# Designing a minibinder against a Sporomusaceae sugar phosphotransferase

The target is a protein-N(Pi)-phosphohistidine--sugar phosphotransferase from Sporomusaceae, possibly a single domain of it.

Target sequence: MSIELVRIDDRLIHGQVVMAWSKAVSIKRIVVIDDKVAKDLIRKMLLETVAPPGVKVSVLNTLDGIEYLKSNANDNEKLLLLFTNPATIVTLVENGVAITKVNIGGMSFMQGKTQLTKAVSLDEDDKNAFKALHKCGIILQIQVLPNDSPVDIMTKI

Starting binder, 65 residues: PSIEELKKRLRDIMREYYAGGDPKEIEAKAKRLQKMVSELEDEEVKEQFNEPLDELIEVLEELMQ

Predicted complex (target, then binder):
Amino acid sequence: MSIELVRIDDRLIHGQVVMAWSKAVSIKRIVVIDDKVAKDLIRKMLLETVAPPGVKVSVLNTLDGIEYLKSNANDNEKLLLLFTNPATIVTLVENGVAITKVNIGGMSFMQGKTQLTKAVSLDEDDKNAFKALHKCGIILQIQVLPNDSPVDIMTKI
Amino acid sequence: PSIEELKKRLRDIMREYYAGGDPKEIEAKAKRLQKMVSELEDEEVKEQFNEPLDELIEVLEELMQ
């Protein structure tokens, strides 16, 4: 497989945003890696069965996601990896998954988080996860749509 | 209505959305589905239905402005 994009977007139902990114990076499969979403049978069913035309969706928990990526390293399928949080990405990197850049598309505000931009809100655990990724040399960019100018999240935390 | 019927309705609504269907008609269907969901007893199942429906309604209302 070829990992064309690694994206954080906790609002998984964003059909036009997903279509725009799928076209921009020519992907055929979105792999959602999230322990909570993998256990939510309604959300999982929706994501796996209501895919945009020409795009397949798989929903995996973290351990299965790591195994999938390691087992399929030589497949030529172009992937978008989709996460709801940066901590899961840290776990993948710690388990030997090669990631060089992360796109931050959306992290919703909720009680206990500080709003950083219109699209991105963080708590201390989120900040620490991004700092850990940065120490690994991973580029971290806020970018909602492909035509937006990317912003280095490290300039804002 | 059964949970399986509610799942089918949600799937159909989302297919209309991805196919570029009329935002007003899709929003009306989503709100009717939320009313049916509100009659369920299991709060976790209600939340599992309402989370994607709330997200969809928010997006549709922005499109209609």
């Amino acid at each position: 497989m070829s990992i064309e994009l690694v994206r954080i977007d906790d609002r998984l139902i964003h059909g036009q945003v997903v279509m725009a990114w799928s076209k921009a990076v020519s992907i055929k499969r979105i792999v959602v890696i999230d322990d909570k979403v993998a256990k939510d049978l309604i959300r999982k069913m929706l994501l796996e069965t209501v895919a945009p035309p020409g795009v397949k969706v798989s929903v995996l928990n973290t351990l299965d996601g790591i195994e999938y990526l390691k087992s399929n390293a030589n497949d030529n399928e172009k992937l978008l990896l989709l996460f709801t949080n940066p901590a899961t990405i840290v776990t993948l990197v710690e388990n030997g998954v090669a990631i060089t850049k992360v796109n931050i598309g959306g992290m919703s505000f909720m009680q206990g988080k500080t709003q950083l931009t219109k699209a991105v809100s963080l708590d201390e655990d989120d900040k620490n996860a991004f700092k850990a990724l940065h120490k690994c040399g991973i580029i971290l960019q806020i970018q909602v749509l492909p035509n937006d100018s990317p912003v280095d999240i490290m300039t804002k935390i | 209505p059964s949970i399986e019927e509610l799942k089918k309705r949600l799937r159909d609504i989302m297919r209309e959305y991805y196919a570029g269907g009329d935002p007003k008609e899709i929003e009306a269907k989503a709100k009717r589905l939320q009313k049916m969901v509100s009659e369920l007893e299991d709060e976790e199942v209600k939340e599992q239905f309402n989370e994607p429906l709330d997200e969809l309604i928010e997006v549709l209302e922005e499109l209609m402005q």

The site on the target combines a loop (R11 to H14), the helical residues G15 and M19, and a mostly helical stretch from K36 to V50. That stretch places greasy I42, M45, L46 and V50 beside charged D40 and R43, and the binder meets the site with helices 1 and 3.

All structures here are modeled, so every effect on binding is a prediction rather than a measurement. Each trial mutates the baseline, the best design so far, and is compared with it.

## Trial 1: E51Y

With E51Y, computed binding goes down. Binder E51, on helix 3, sits near the like charge of target D40, so a neutral ring might seem a relief. However, the tyrosine variant has no reliable pose, leaving the cause unclear. The baseline keeps E51.

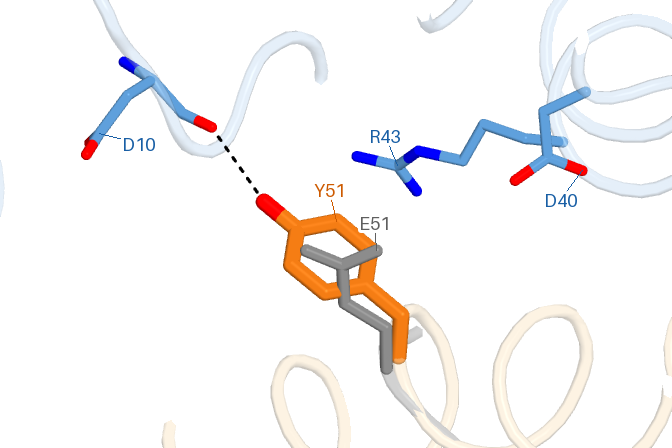
E51Y near target D10, D40 and R43, with the old side chain gray, the new one orange and target residues blue. Dashes in these pictures mark polar contacts in a single prediction; the text goes by what most predictions agree on, which may be fewer bonds.

## Trial 2: V45L+E58D

V45L+E58D raises computed binding. On helix 3, binder V45 only grazes target I42, whereas the longer leucine packs against it. Binder E58 has no lasting contact, and D58 just brushes target R11. Better hydrophobic packing is the likelier cause, though neither mutation is tested alone. Both enter the baseline.

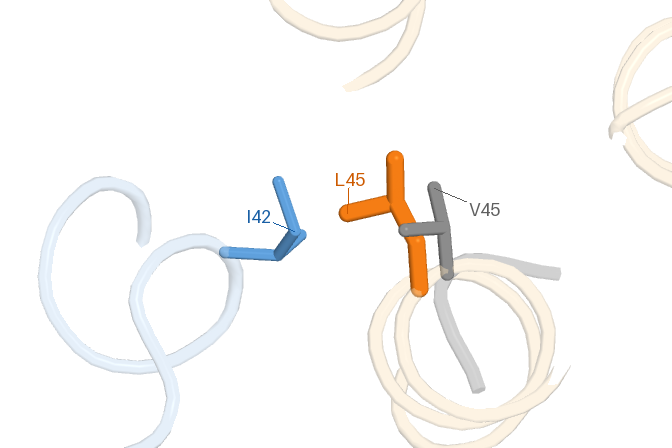
V45L beside target I42.

## Trial 3: L56Y

Computed binding drops sharply with L56Y. Binder L56, on helix 3, makes only glancing contact with target I13, and with tyrosine the complex cannot be placed with confidence. The larger, more polar ring may not fit here. L56 stays.

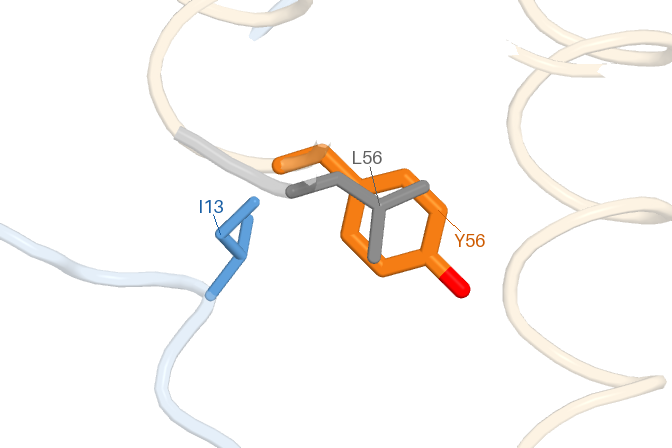
L56Y near target I13, laid onto the baseline pose.

## Trial 4: F49M+E62I

F49M+E62I lowers computed binding. Methionine at binder position 49 still packs on target I42, as phenylalanine does. Further along helix 3, isoleucine gives up the salt bridge from binder E62 to target R11 and makes no stable contact instead.

Binder E51 also loses a salt bridge to target K36, while binder Y18 gains hydrogen bonds to the backbone of target I13 and G15. The lost charge pairs may outweigh those gains. Neither mutation is kept.

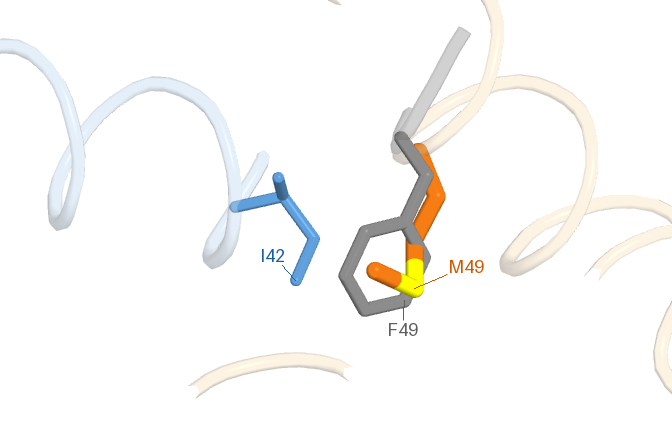
F49M beside target I42.

## Trial 5: E55Q+E62L

For E55Q+E62L, computed binding goes down. Binder E55, on helix 3, packs against target R11 and I13 and forms a salt bridge with target R43. Glutamine, similar in size but uncharged, holds none of these contacts, and L62 cannot pair with target R11.

The contacts from binder Y18 to target G15 and from binder E51 to target K36 also disappear. The arginines seem to favor acidic partners, although the two mutations cannot be separated. The baseline stands.

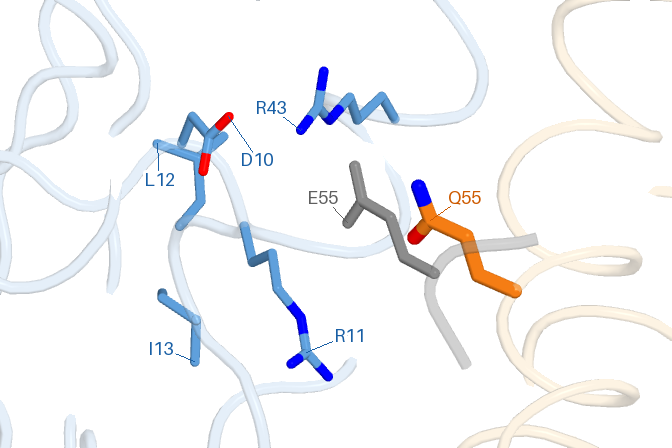
E55Q with target R11, I13 and R43.

## Trial 6: Y17L+D58W

Y17L+D58W brings computed binding down. Binder Y17, on helix 1, skims target H14, G15 and Q16, and leucine loses that touch. Tryptophan at binder position 58 only brushes target R11, as aspartate does. Binder Y18 gains a hydrogen bond to the target G15 backbone. These small shifts do not clearly explain the decline, and both mutations are dropped.

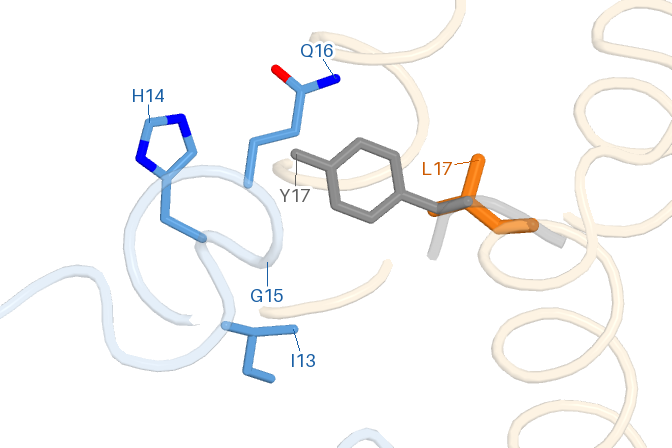
Y17L near target H14, G15 and Q16.

## Trial 7: Y18M

Computed binding goes up with Y18M. On helix 1, binder Y18 packs against target G15 and V50. Methionine keeps those contacts and reaches target M19, while binder L10 gains packing on target M45. A flexible nonpolar chain probably follows this surface better than a rigid ring. M18 joins the baseline.

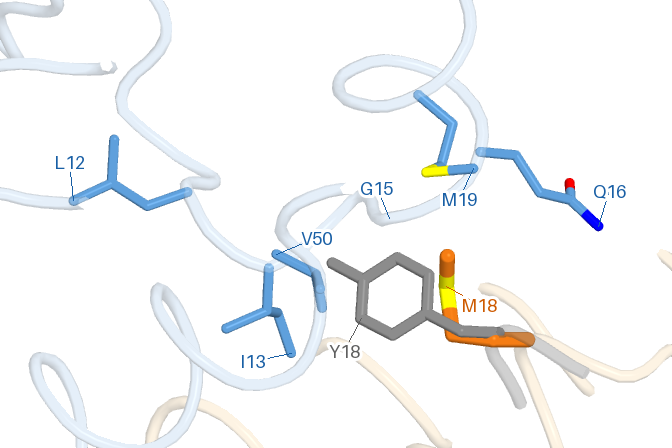
Y18M among target G15, M19 and V50.

## Trial 8: F49W

F49W sends computed binding steeply down. Binder F49 rests on target I42, but the tryptophan variant yields no trustworthy arrangement of the two proteins. Since methionine retains that contact in trial 4, the larger indole ring may simply lack room. F49 is retained.

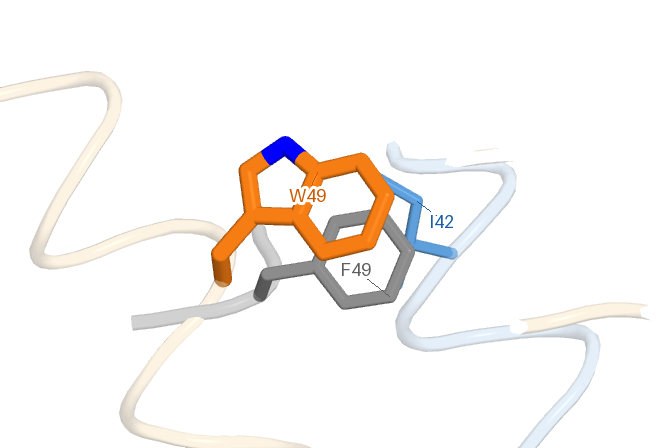
F49W beside target I42.

## Trial 9: Q48H+E55N

With Q48H+E55N, computed binding falls a long way. In the baseline, binder Q48 on helix 3 packs on target D40 and I42, and binder E55 pairs with target R43. Histidine puts a ring in place of a flexible amide, and asparagine removes both charge and reach. The variant's pose is too uncertain to show which matters, and it is set aside.

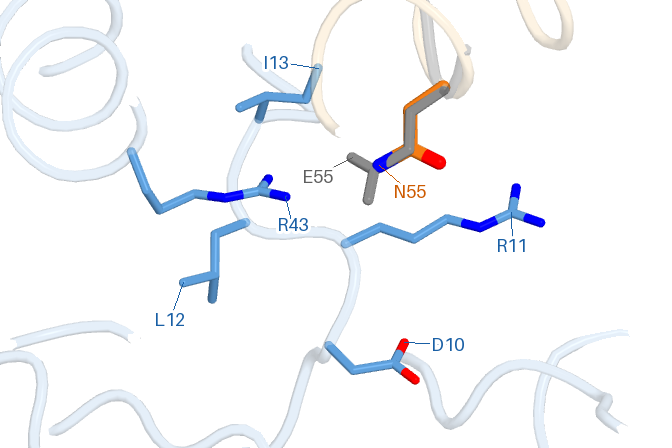
E55N near target R11, I13 and R43, laid onto the baseline pose.

## Trial 10: L10I+F49I

L10I+F49I causes a large fall in computed binding. Binder L10, on helix 1, lies against target M45 and L46, and binder F49 against target I42. The variant has no dependable pose. Isoleucine is still hydrophobic, but it branches next to the backbone, which may spoil packing or helix shape at either position. The baseline is unchanged.

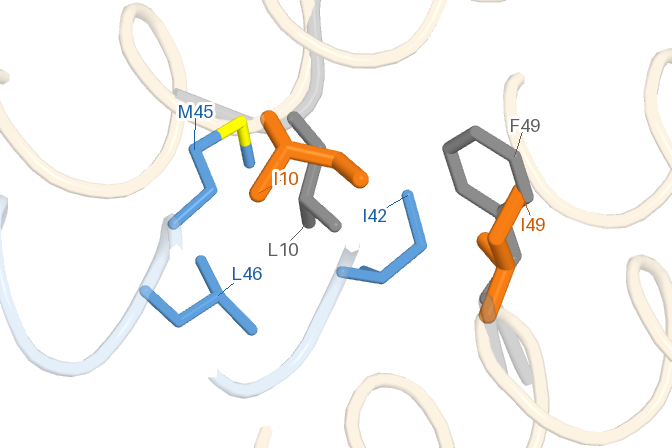
L10I+F49I near target I42, M45 and L46, laid onto the baseline pose.

## Trial 11: R11S+E51Q

Computed binding goes far down with R11S+E51Q. Binder R11, on helix 1, packs on target M45 and T49, a reach that serine lacks. Binder E51, though close to target D40, forms a salt bridge with target R43 in this baseline, and neutral glutamine cannot supply that charge. Either loss could matter, as the variant's placement is unresolved. Neither mutation is adopted.

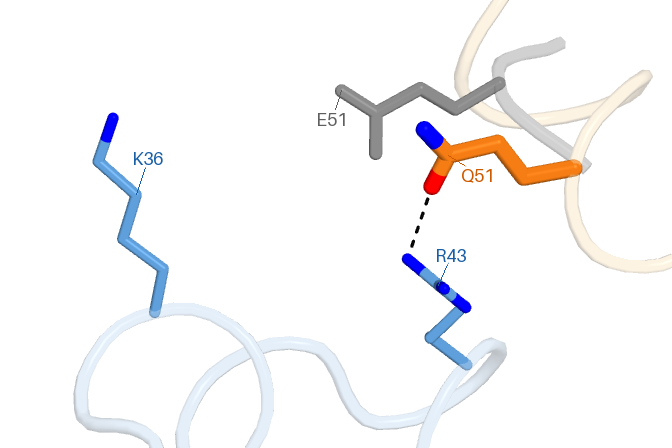
E51Q near target K36 and R43.

## Trial 12: K7Y+L45F

K7Y+L45F cuts computed binding heavily. Binder K7, on helix 1, packs against target I42 and M45, and binder L45 also meets target I42. With aromatic rings at both positions, no convincing pose emerges. Crowding around target I42 is a plausible but unconfirmed reason. K7 and L45 remain.

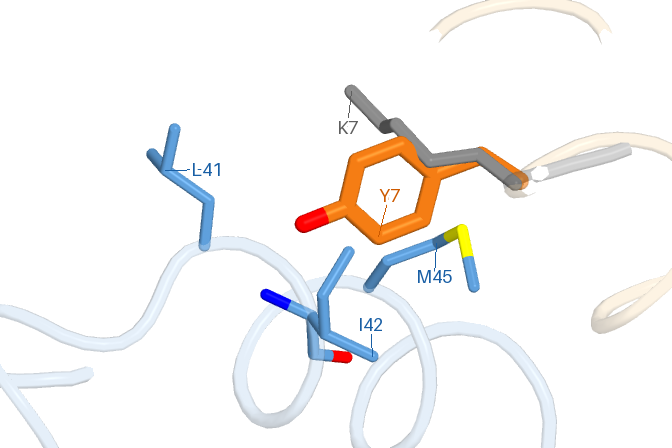
K7Y near target L41, I42 and M45, laid onto the baseline pose.

## Trial 13: R15D+E55D

For R15D+E55D, computed binding drops steeply, and the pose becomes unreliable. Binder R15, on helix 1, only grazes target T49, but aspartate reverses its charge. D55 keeps the charge of binder E55 on a shorter chain, which may fall short of target R11, I13 and R43. Neither effect is isolated, and the baseline holds.

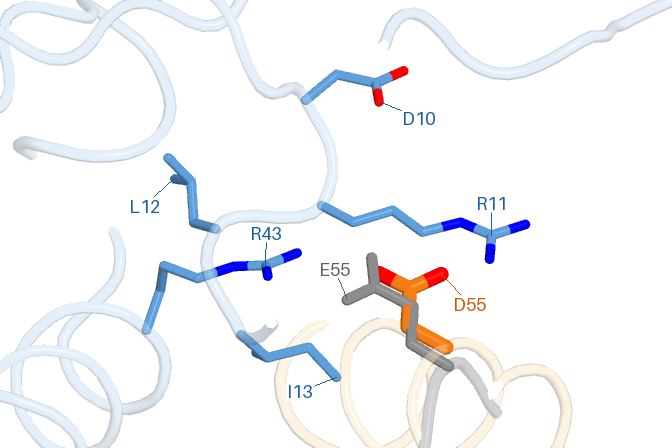
E55D with target R11, I13 and R43.

## Trial 14: L10D+E55D

L10D+E55D also takes computed binding far down, with no credible pose. Binder E55 is shortened again, and a carboxylate replaces binder L10 where it faces greasy target M45 and L46. Burying a charge there would probably be costly by itself, so this says little more about D55. Both mutations are discarded.

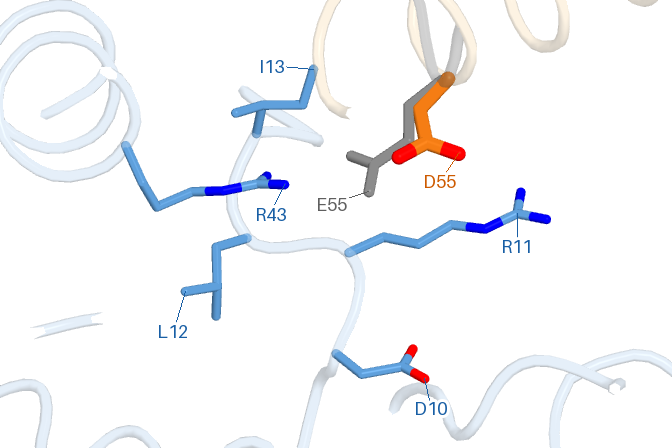
E55D near target R11, I13 and R43, laid onto the baseline pose.

## Trial 15: K29R

K29R leaves computed binding essentially level. Binder position 29 lies on helix 2, and neither lysine nor arginine makes a persistent target contact. That fits a conservative swap away from the interface. The baseline keeps K29.

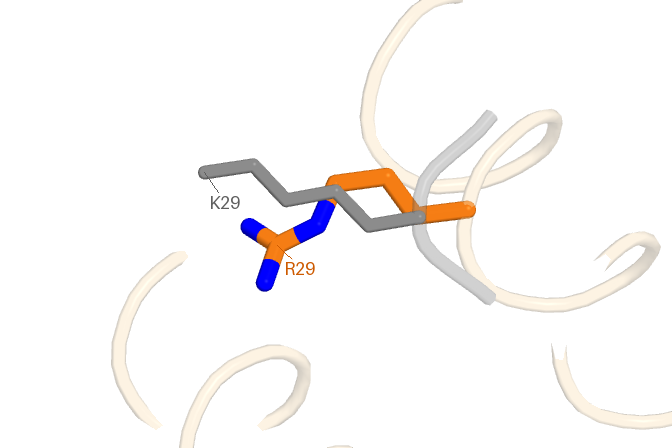
K29R, with no target residue close enough to be drawn.

## Trial 16: P52N+V59M

With P52N+V59M, computed binding goes up. On helix 3, binder P52 packs on target R43 and L46. Asparagine keeps these contacts, adds target I42 and hydrogen bonds to target R43. Binder V59 packs on target H14, and the longer methionine also reaches target I13.

Binder Q48 gains hydrogen bonds to the backbone of target K39 and L41, perhaps because removing proline lets the helix settle differently. Binder R11 loses its packing on target T49, and binder E51 its salt bridge to target R43. The gains appear to outweigh these losses, though the credit cannot be divided between the mutations. Both are carried forward.

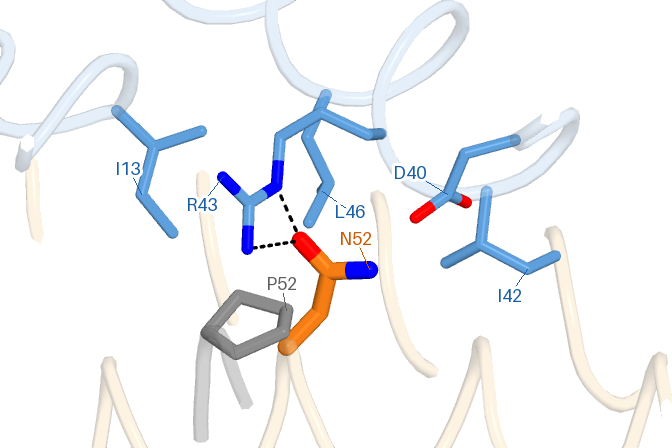
P52N with target I42, R43 and L46.

## The final design

The best design overall carries Y18M+V45L+P52N+E58D+V59M. Its computed binding is far above that of the starting binder, and its interface is modeled with confidence.

Final sequence: PSIEELKKRLRDIMREYMAGGDPKEIEAKAKRLQKMVSELEDEELKEQFNENLDELIDMLEELMQ

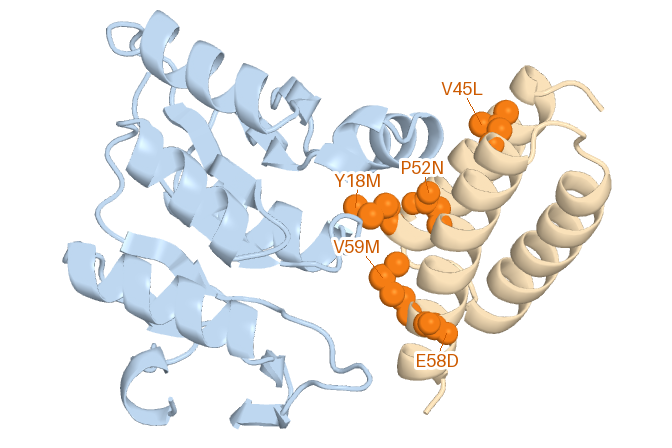
The final complex, with the target pale blue, the binder pale orange and side chains that differ from the start as orange spheres.

## What the predictions favor

The modeled interface centers on the target's hydrophobic helix face. Binder L45 and F49 cover target I42, binder L10 covers target M45 and L46, and binder M14 spans target L46, T49 and V50. The long chains of binder K7 and R11 add packing on target M45. Flexible methionine suits binder position 18, against target G15 and V50, which is the only gain traced to a single mutation. Binder M59 covers target I13 and H14.

Around this patch, the predictions favor glutamates opposite the target's basic residues: binder E55 with target R43, binder E62 with target R11, and binder E51 with target K36, despite nearby target D40. Amides supply hydrogen bonds, from binder N52 to target R43 and from binder Q48 to the backbone of target K39 and L41.

The clearest things to avoid are tryptophan at binder position 49 and tyrosine at 51 or 56, each of which lowers computed binding on its own. Paired mutations also caution against shortening or neutralizing E55, making E62 hydrophobic, replacing L10 with a charged or beta-branched residue, and placing rings at both 7 and 45. Overall, the predictions favor well-fitted nonpolar side chains over added bulk, with the surrounding salt bridges preserved.